Reading the interface between a minibinder and a maltogenic amylase-like domain

The target was a maltogenic amylase-like C-terminal domain-containing protein from Thermobifida cellulosilytica: MIGVRREHPAFGVGDYTELDSSNPSVLAFARRHATPEGEDVVVCVNNLSRFPQPVEVRLPAREGDVPVELTGGVAFPAVGEQALYRLTLPGYGFYWFAIRSSEVTP

The starting design was a 71-residue minibinder: GYSVYSDDSDAELRVKAERISDTLALVEVEIRDKDGNVQKFDSPMELNYTELWFHFPLPGKVYPFSIRIEN

Folding the sequences together gives this model.
């Protein structure tokens, strides 16, 4: 009989989620990965047009979370209410953000 | 014309926008911080957008600003 090896989805495999994007030329998605400290989220925003594109993306984040842009390792402005995030990408440009959820401490 | 606004006044922003066709404008943006560090954006842009949301990484922080295009 077949032995079935089960892998916990939160280990070694990132979950993929397409994100809401206000601009059809801009593709946004997130990958989630479990870590010992909780969960890492990487958000990828990609401009598929050769021209610059403004976009509003609903991020999988809470108000106050700080996205870190991975190419330069630079903190971007904190996420505001409703997790709506406004960007302009250069032609064929992209942003990759690492987002670690804030912990609420009483 | 256009309006520019930002939550941060630590940096000087220069914007030029010049129509180059019925559908495109050449947009040039330069931001300079108080220490003289500079970032630039320079591209043809489609004229069908009225608001743009830029982020410029300079040493120490990222400067967000918006350009609103007005007729």
């Amino acid at each position: 009989m077949i032995g079935v090896r089960r892998e916990h989805p939160a280990f070694g495999v990132g979950d993929y989620t397409e994100l809401d994007s206000s601009n059809p030329s801009v593709l946004a998605f997130a990958r989630r990965h479990a870590t010992p400290e909780g969960e890492d989220v990487v958000v990828c925003v990609n401009n598929l047009s050769r021209f610059p594109q403004p976009v509003e993306v609903r991020l999988p984040a809470r108000e106050g979370d700080v996205p870190v842009e991975l190419t330069g390792g630079v903190a971007f402005p904190a996420v505001g209410e409703q997790a709506l995030y406004r960007l302009t990408l250069p032609g064929y440009g992209f942003y990759w953000f690492a987002i670690r959820s804030s912990e609420v401490t009483p | 014309g256009y309006s520019v606004y930002s939550d941060d006044s630590d940096a000087e922003l220069r914007v030029k926008a010049e129509r180059i066709s019925d559908t495109l404008a050449l947009v040039e943006v330069e931001i300079r911080d108080k220490d003289g560090n500079v970032q630039k954006f320079d591209s043809p842009m489609e004229l069908n957008y009225t608001e743009l949301w830029f982020h410029f990484p300079l040493p120490g922080k990222v400067y967000p600003f918006s350009i609103r295009i007005e007729n």

The target's site comprised strand residues Gln53 to Glu56, Arg86 to Thr88 and Tyr95, with loop residues Asn23, Phe51, Pro52, Val74 to Pro77 and Pro90. The binder met it mainly through its fourth, fifth and sixth strands. All structures and binding effects here came from computation, not measurement. Each trial altered the running best, initially the starting design, and every substitution named is in the binder.

Given Leu52 to Thr and Phe54 to Ser, the first variant was expected to bind far more weakly than the starting design. These fifth-strand residues had rested on the target's Pro54 and Thr88, respectively. Their smaller, polar replacements offered less nonpolar surface, a plausible cost, although no reliable pose emerged to confirm it.

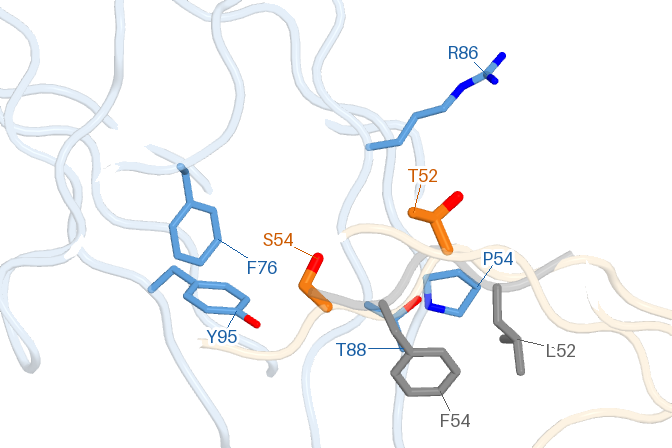
Leu52 to Thr and Phe54 to Ser, overlaid on the earlier pose near the target's Pro54 and Thr88, with old side chains gray, new ones orange and target residues blue. Here and below, any dashes link polar atoms that lie close in one sampled model; the discussion ignores those that don't recur across predictions.

The second trial, Ser43 to Tyr with Pro57 to Phe, was a large predicted loss for binding. The binder's fourth-strand Ser43 had lain against the target's Pro52, while its fifth-strand Pro57 only grazed the target's Val74. The variant could not be placed confidently. Either bulky ring may have fitted poorly, and removing proline may also have altered the backbone.

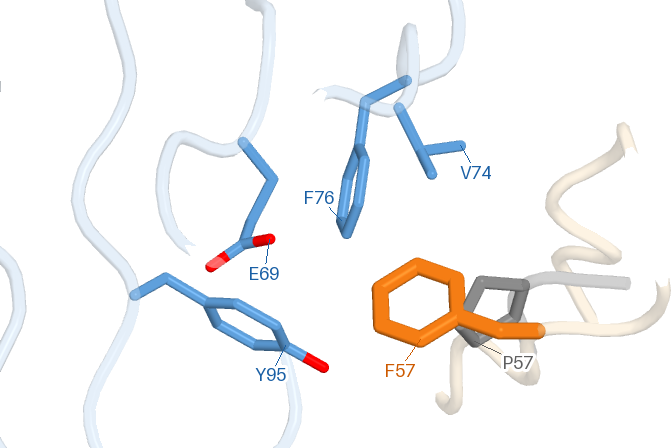
Pro57 to Phe near the target's Val74 and Phe76.

Following Ser43 to Arg and Tyr49 to Val, the target was predicted to be bound less well than by the running best. The binder's Arg43 still touched the target's Pro52. In a binder loop, Tyr49 had hydrogen-bonded to the target's Asn23 and Gln53 and leaned on Gln53 and Pro54, whereas valine reached only Pro54. Shorter reach may have mattered, but so may the new charge.

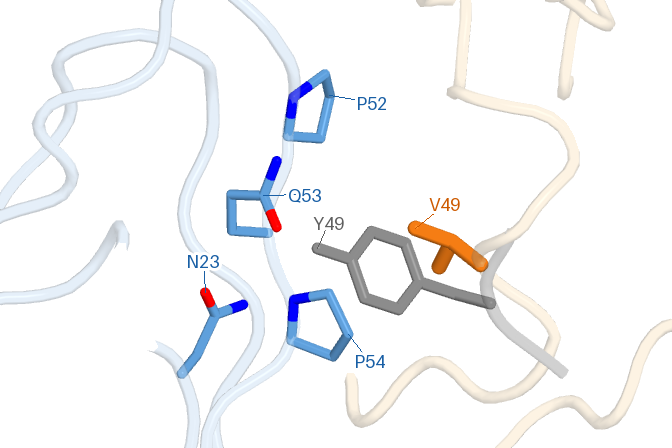
Tyr49 to Val beside the target's Asn23, Gln53 and Pro54.

With Glu51 to Lys and Trp53 to Leu, the fourth variant was expected to fall far short of the running best in binding. On the binder's fifth strand, Glu51 had merely brushed the target's Pro54, but Trp53 had covered the target's Pro54, Val55, Arg86 and Leu87 and bonded to the backbone of its Thr88. No dependable pose remained. Leucine probably could not replace the broad indole ring, though the charge reversal might have contributed.

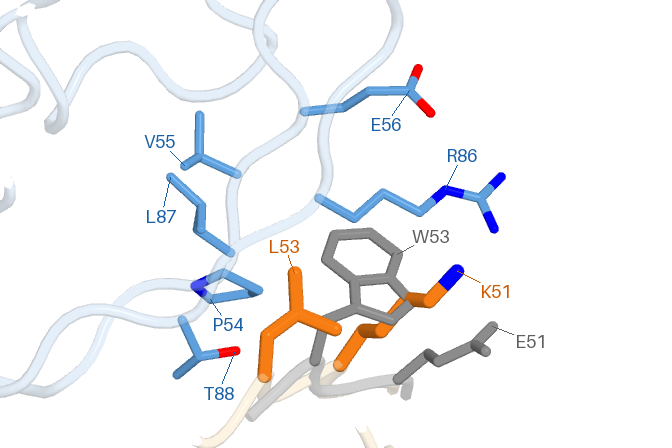
Trp53 to Leu and Glu51 to Lys, overlaid on the earlier pose by the target's Pro54, Val55, Arg86 and Leu87.

In the fifth trial, Glu46 to Gln with Val62 to Ala amounted to a heavy loss in computed binding. The binder's fourth-strand Glu46 had touched the target's Phe51 and hydrogen-bonded to its Gln53, and sixth-strand Val62 had met the target's Val74 and Phe76. The new pose was uncertain. Glutamine can still hydrogen-bond, so I would suspect the trimmed hydrophobic contact, without excluding the lost charge.

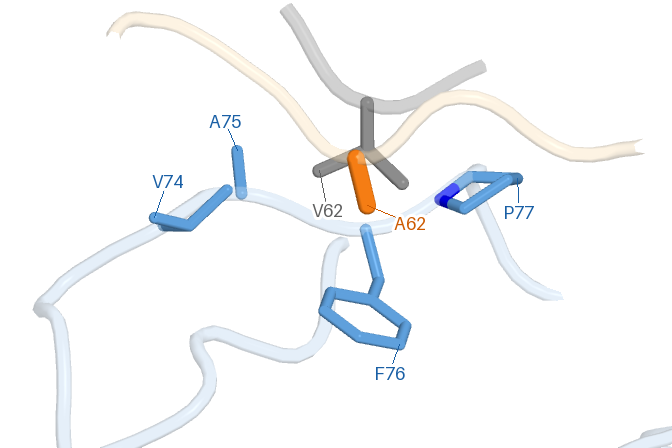
Val62 to Ala opposite the target's Val74 and Phe76.

After Tyr49 to Ser and His55 to Asn, modelled binding was weaker than the running best's. Serine kept only the contact with the target's Pro54. The binder's fifth-strand His55 had nestled against the target's Phe76, Pro77 and Leu87; asparagine retained Phe76 and hydrogen-bonded to the backbone of the target's Arg86. The binder's Val62 also reached the target's Pro77, but these additions apparently did not repay the removal of two rings.

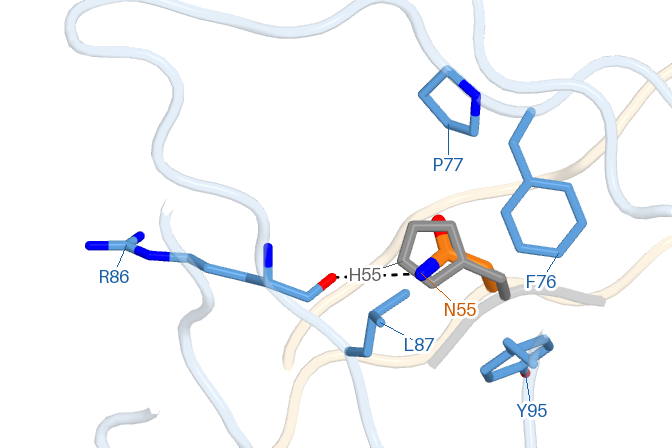
His55 to Asn among the target's Phe76, Pro77, Arg86 and Leu87.

Given Tyr49 to Phe and Leu52 to Tyr, the seventh variant was expected to surpass the running best in binding, and both substitutions were carried forward. The binder's Phe49 made no steady target contact, so the old hydrogen bonds were dispensable in this combination. Its Tyr52 lay on the target's Pro54 as leucine had, while its Phe41 left the target's Pro52. Aromatic faces pair well with proline rings, which may explain the gain, although neither substitution was tested alone.

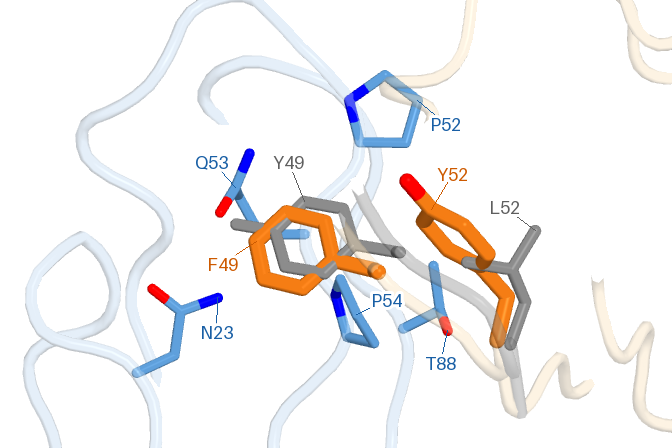
Tyr49 to Phe and Leu52 to Tyr near the target's Asn23, Gln53 and Pro54.

Trp53 to Phe with Pro57 to His, the eighth trial, was a large predicted setback for binding. Phenylalanine preserved the hydrogen bonds to the target's Thr88 but, of tryptophan's four packing partners, kept only Arg86. The binder's His57 reached the target's Phe76, where proline had made no steady contact. The pose shifted, and the binder's Pro64 left the target's Pro77. Either the smaller ring or the proline's removal could have unsettled the fit.

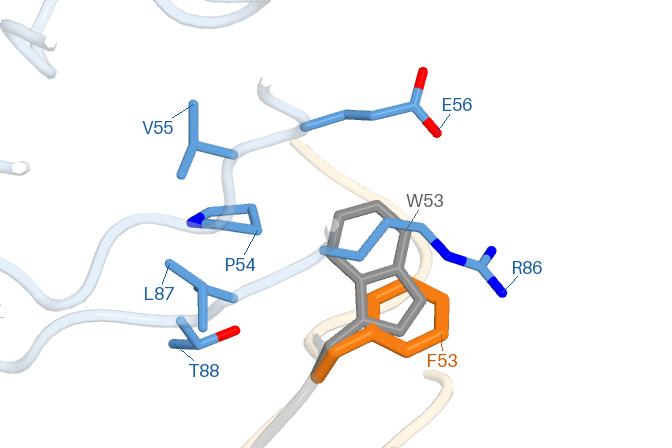
Trp53 to Phe by the target's Pro54, Val55, Arg86, Leu87 and Thr88.

Following Glu51 to Lys and Phe54 to Tyr, the target was expected to be bound far less well. The new residues behaved like the old, lysine skimming the target's Pro54 and tyrosine resting on its Thr88. The binder's Tyr52 replaced its Met45 on the target's Pro52, and its Trp53 added the target's Glu56. These contacts did not explain so large a drop; the charge reversal and the added hydroxyl both remained suspects.

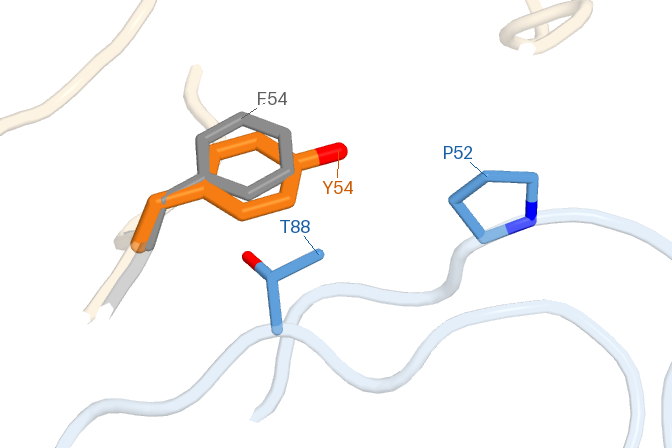
Phe54 to Tyr near the target's Pro52 and Thr88.

With Glu51 to Ile and Trp53 to Val, the tenth variant was predicted to trail the running best by a wide margin. Isoleucine only grazed the target's Pro54 and Arg86, and the binder's Phe41 regained the target's Pro52. Valine kept Arg86 and the bonds to Thr88 on the target but lost Pro54, Val55 and Leu87. Backbone pairing thus seemed insufficient without a broad side chain, though the missing glutamate may also have counted.

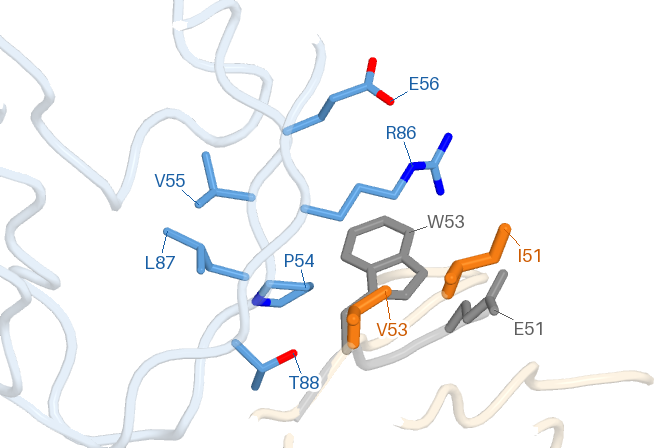
Trp53 to Val and Glu51 to Ile facing the target's Pro54, Val55, Arg86 and Leu87.

The eleventh trial, Ser43 to Gly with Tyr52 to Gly, was a severe loss for modelled binding and gave no trustworthy pose. The binder's Ser43 had lacked a steady contact in the running best, whereas its Tyr52 had covered the target's Pro54. Glycine removed that cover, and because it favors flexibility, both strands may have loosened too.

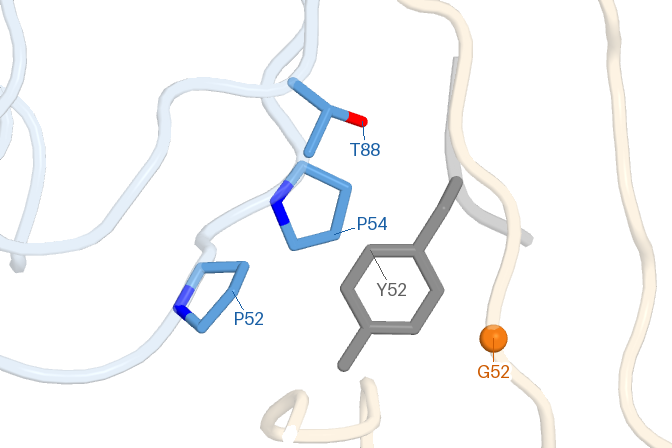
Tyr52 to Gly, overlaid on the earlier pose near the target's Pro52, Pro54 and Thr88.

After Leu24 to Val and Phe41 to Tyr, the target was predicted to be held less well. Valine, on the binder's third strand, touched the target's Phe51, which leucine had not done steadily in the running best. Neither ring at fourth-strand position 41 made lasting contact, and the binder's Tyr52 took over from its Met45 at the target's Pro52. The contacts offered no clear cause.

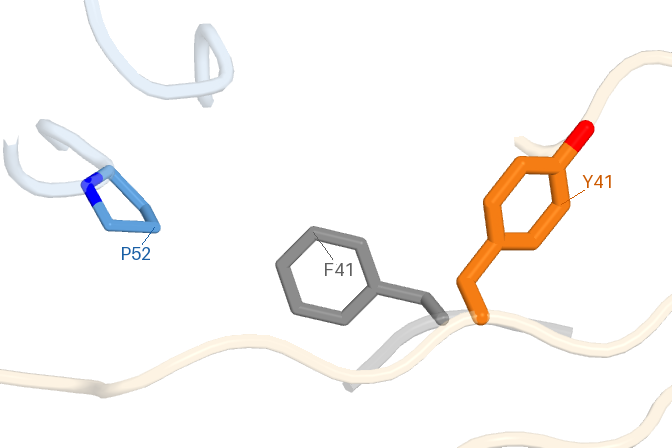
Phe41 to Tyr near the target's Pro52.

Given Tyr52 to Leu and Phe54 to Leu, the thirteenth variant was expected to fall short of the running best in binding. The leucines kept the contacts with the target's Pro54 and Thr88, and the binder's Phe41 returned to the target's Pro52. With the partners preserved, I would infer that at least one of these positions benefited from a broad, flat ring.

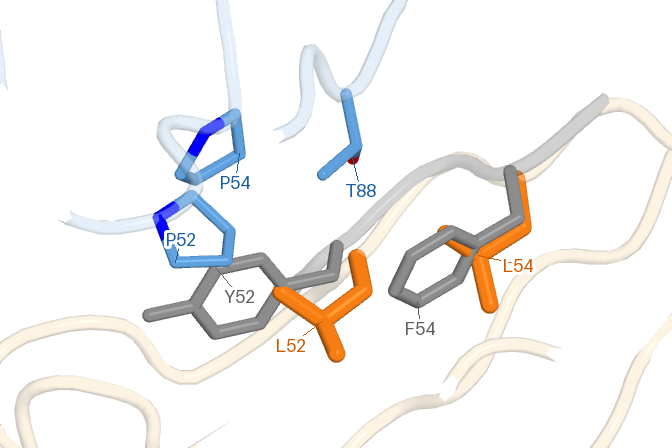
Tyr52 to Leu and Phe54 to Leu against the target's Pro54 and Thr88.

Phe41 to Leu with Glu46 to Asn, the fourteenth trial, registered as a loss in computed binding. Binder position 41 still lacked a steady partner, and the shorter asparagine gave up glutamate's faint touch on the target's Phe51 and Pro52. The binder's Pro44 and Tyr52 gained that Pro52 as its Met45 lost it. Such modest rearrangements left the result unexplained.

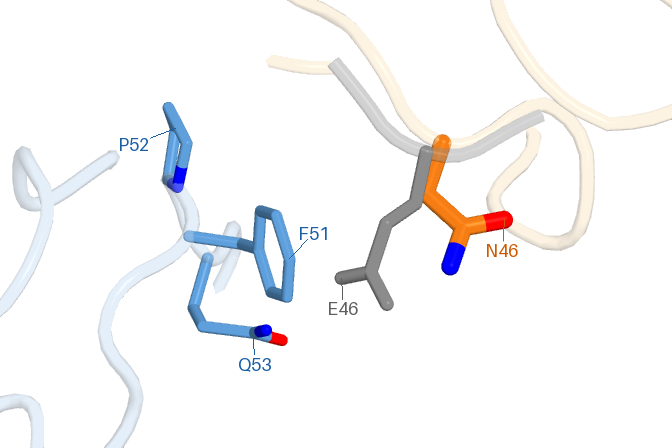
Glu46 to Asn near the target's Phe51, Pro52 and Gln53.

Following Tyr52 to Glu and His55 to Phe, predicted binding fell far below the running best's, and no convincing pose was found. Glutamate put a charge where tyrosine had covered the target's nonpolar Pro54. Phenylalanine, larger than histidine and lacking its nitrogens, may have fitted badly among the target's Phe76, Pro77 and Leu87. Either could have been responsible.

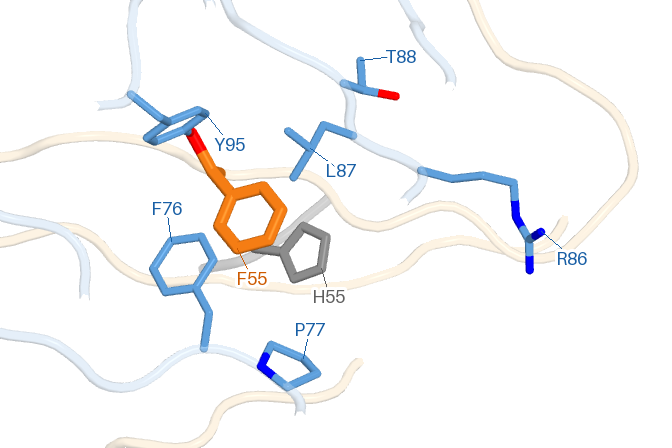
His55 to Phe among the target's Phe76, Pro77 and Leu87.

With Leu13 to Ile and Val29 to Ile, the sixteenth variant was expected to bind better than the running best, and it took over that role. Neither position, on the binder's second and third strands, touched the target steadily before or after. However, the binder's Pro44 gained the target's Phe51, and its Tyr52 gained the target's Pro52. Isoleucine suits strands, so the pair may have helped indirectly by adjusting the binder's own packing.

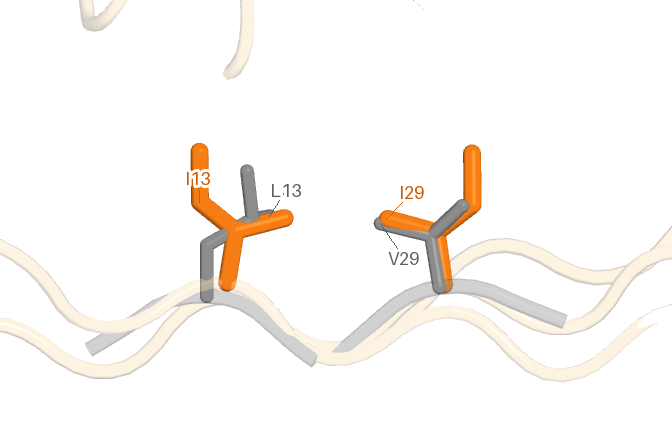
Leu13 to Ile and Val29 to Ile, with no target residue close enough to be drawn.

The seventeenth trial, Leu24 to Ile with Trp53 to Phe, was a predicted loss for binding. Isoleucine met the target's Phe51 just as leucine had. Phenylalanine held the target's Arg86, Leu87 and Thr88 but lost its Pro54 and Val55, suggesting again that a single ring could not span the patch, though the substitution was not isolated.

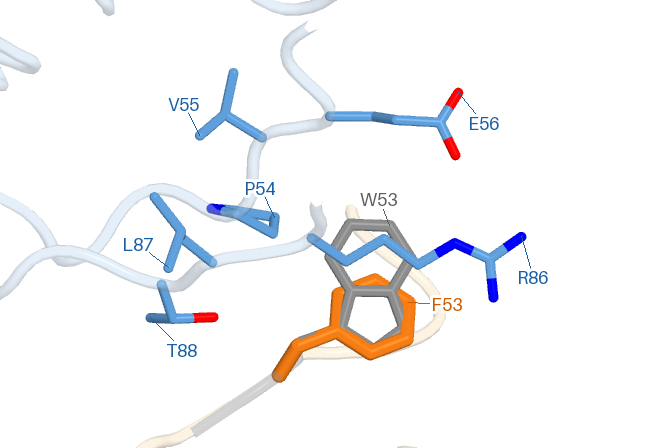
Trp53 to Phe opposite the target's Pro54, Val55, Arg86 and Leu87.

The best design overall came from the sixteenth trial and carried Leu13 to Ile, Val29 to Ile, Tyr49 to Phe and Leu52 to Tyr. It was predicted to bind far better than the starting design, with a confidently modelled interface: GYSVYSDDSDAEIRVKAERISDTLALVEIEIRDKDGNVQKFDSPMELNFTEYWFHFPLPGKVYPFSIRIEN

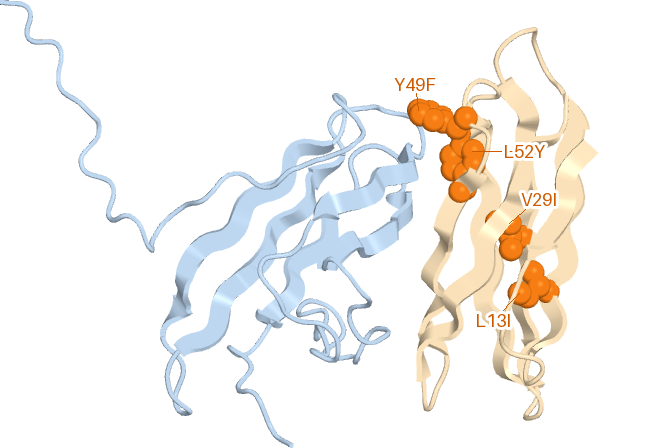
The whole final complex, with the target pale blue, the binder pale orange and side chains that differ from the start as orange spheres.

For this target, the predictions favored a binder strand that paired with the backbone of the target's Thr88 and covered the neighboring surface with rings. The binder's Trp53 was central, spanning the target's Pro54, Val55, Arg86 and Leu87. Beside it, the favored binder residues were Tyr52 over the target's Pro52, Pro54 and Thr88, Phe54 on its Thr88, and the compact His55 against its Phe76, Pro77 and Leu87.

On one flank, the binder's nonpolar Val62 and Pro64 covered the target's Val74, Phe76 and Pro77. On the other, its Leu24, Phe41 and Ser43 to Glu46 met the target's Phe51 and Pro52, with Glu46 hydrogen-bonding to the target's Gln53. In this design the binder's Phe49 also rested on the target's Gln53 and Pro54, and isoleucines were favored at binder positions 13 and 29, away from the interface.

The predictions argued against shrinking the binder's Trp53 or Val62, putting small or charged residues at its position 52 or small ones at 49, and replacing its Glu46, Glu51, Phe54, His55 or Pro57. Because substitutions always came in pairs, these preferences are inferences, firmest where the same pattern recurred, as it did for Trp53.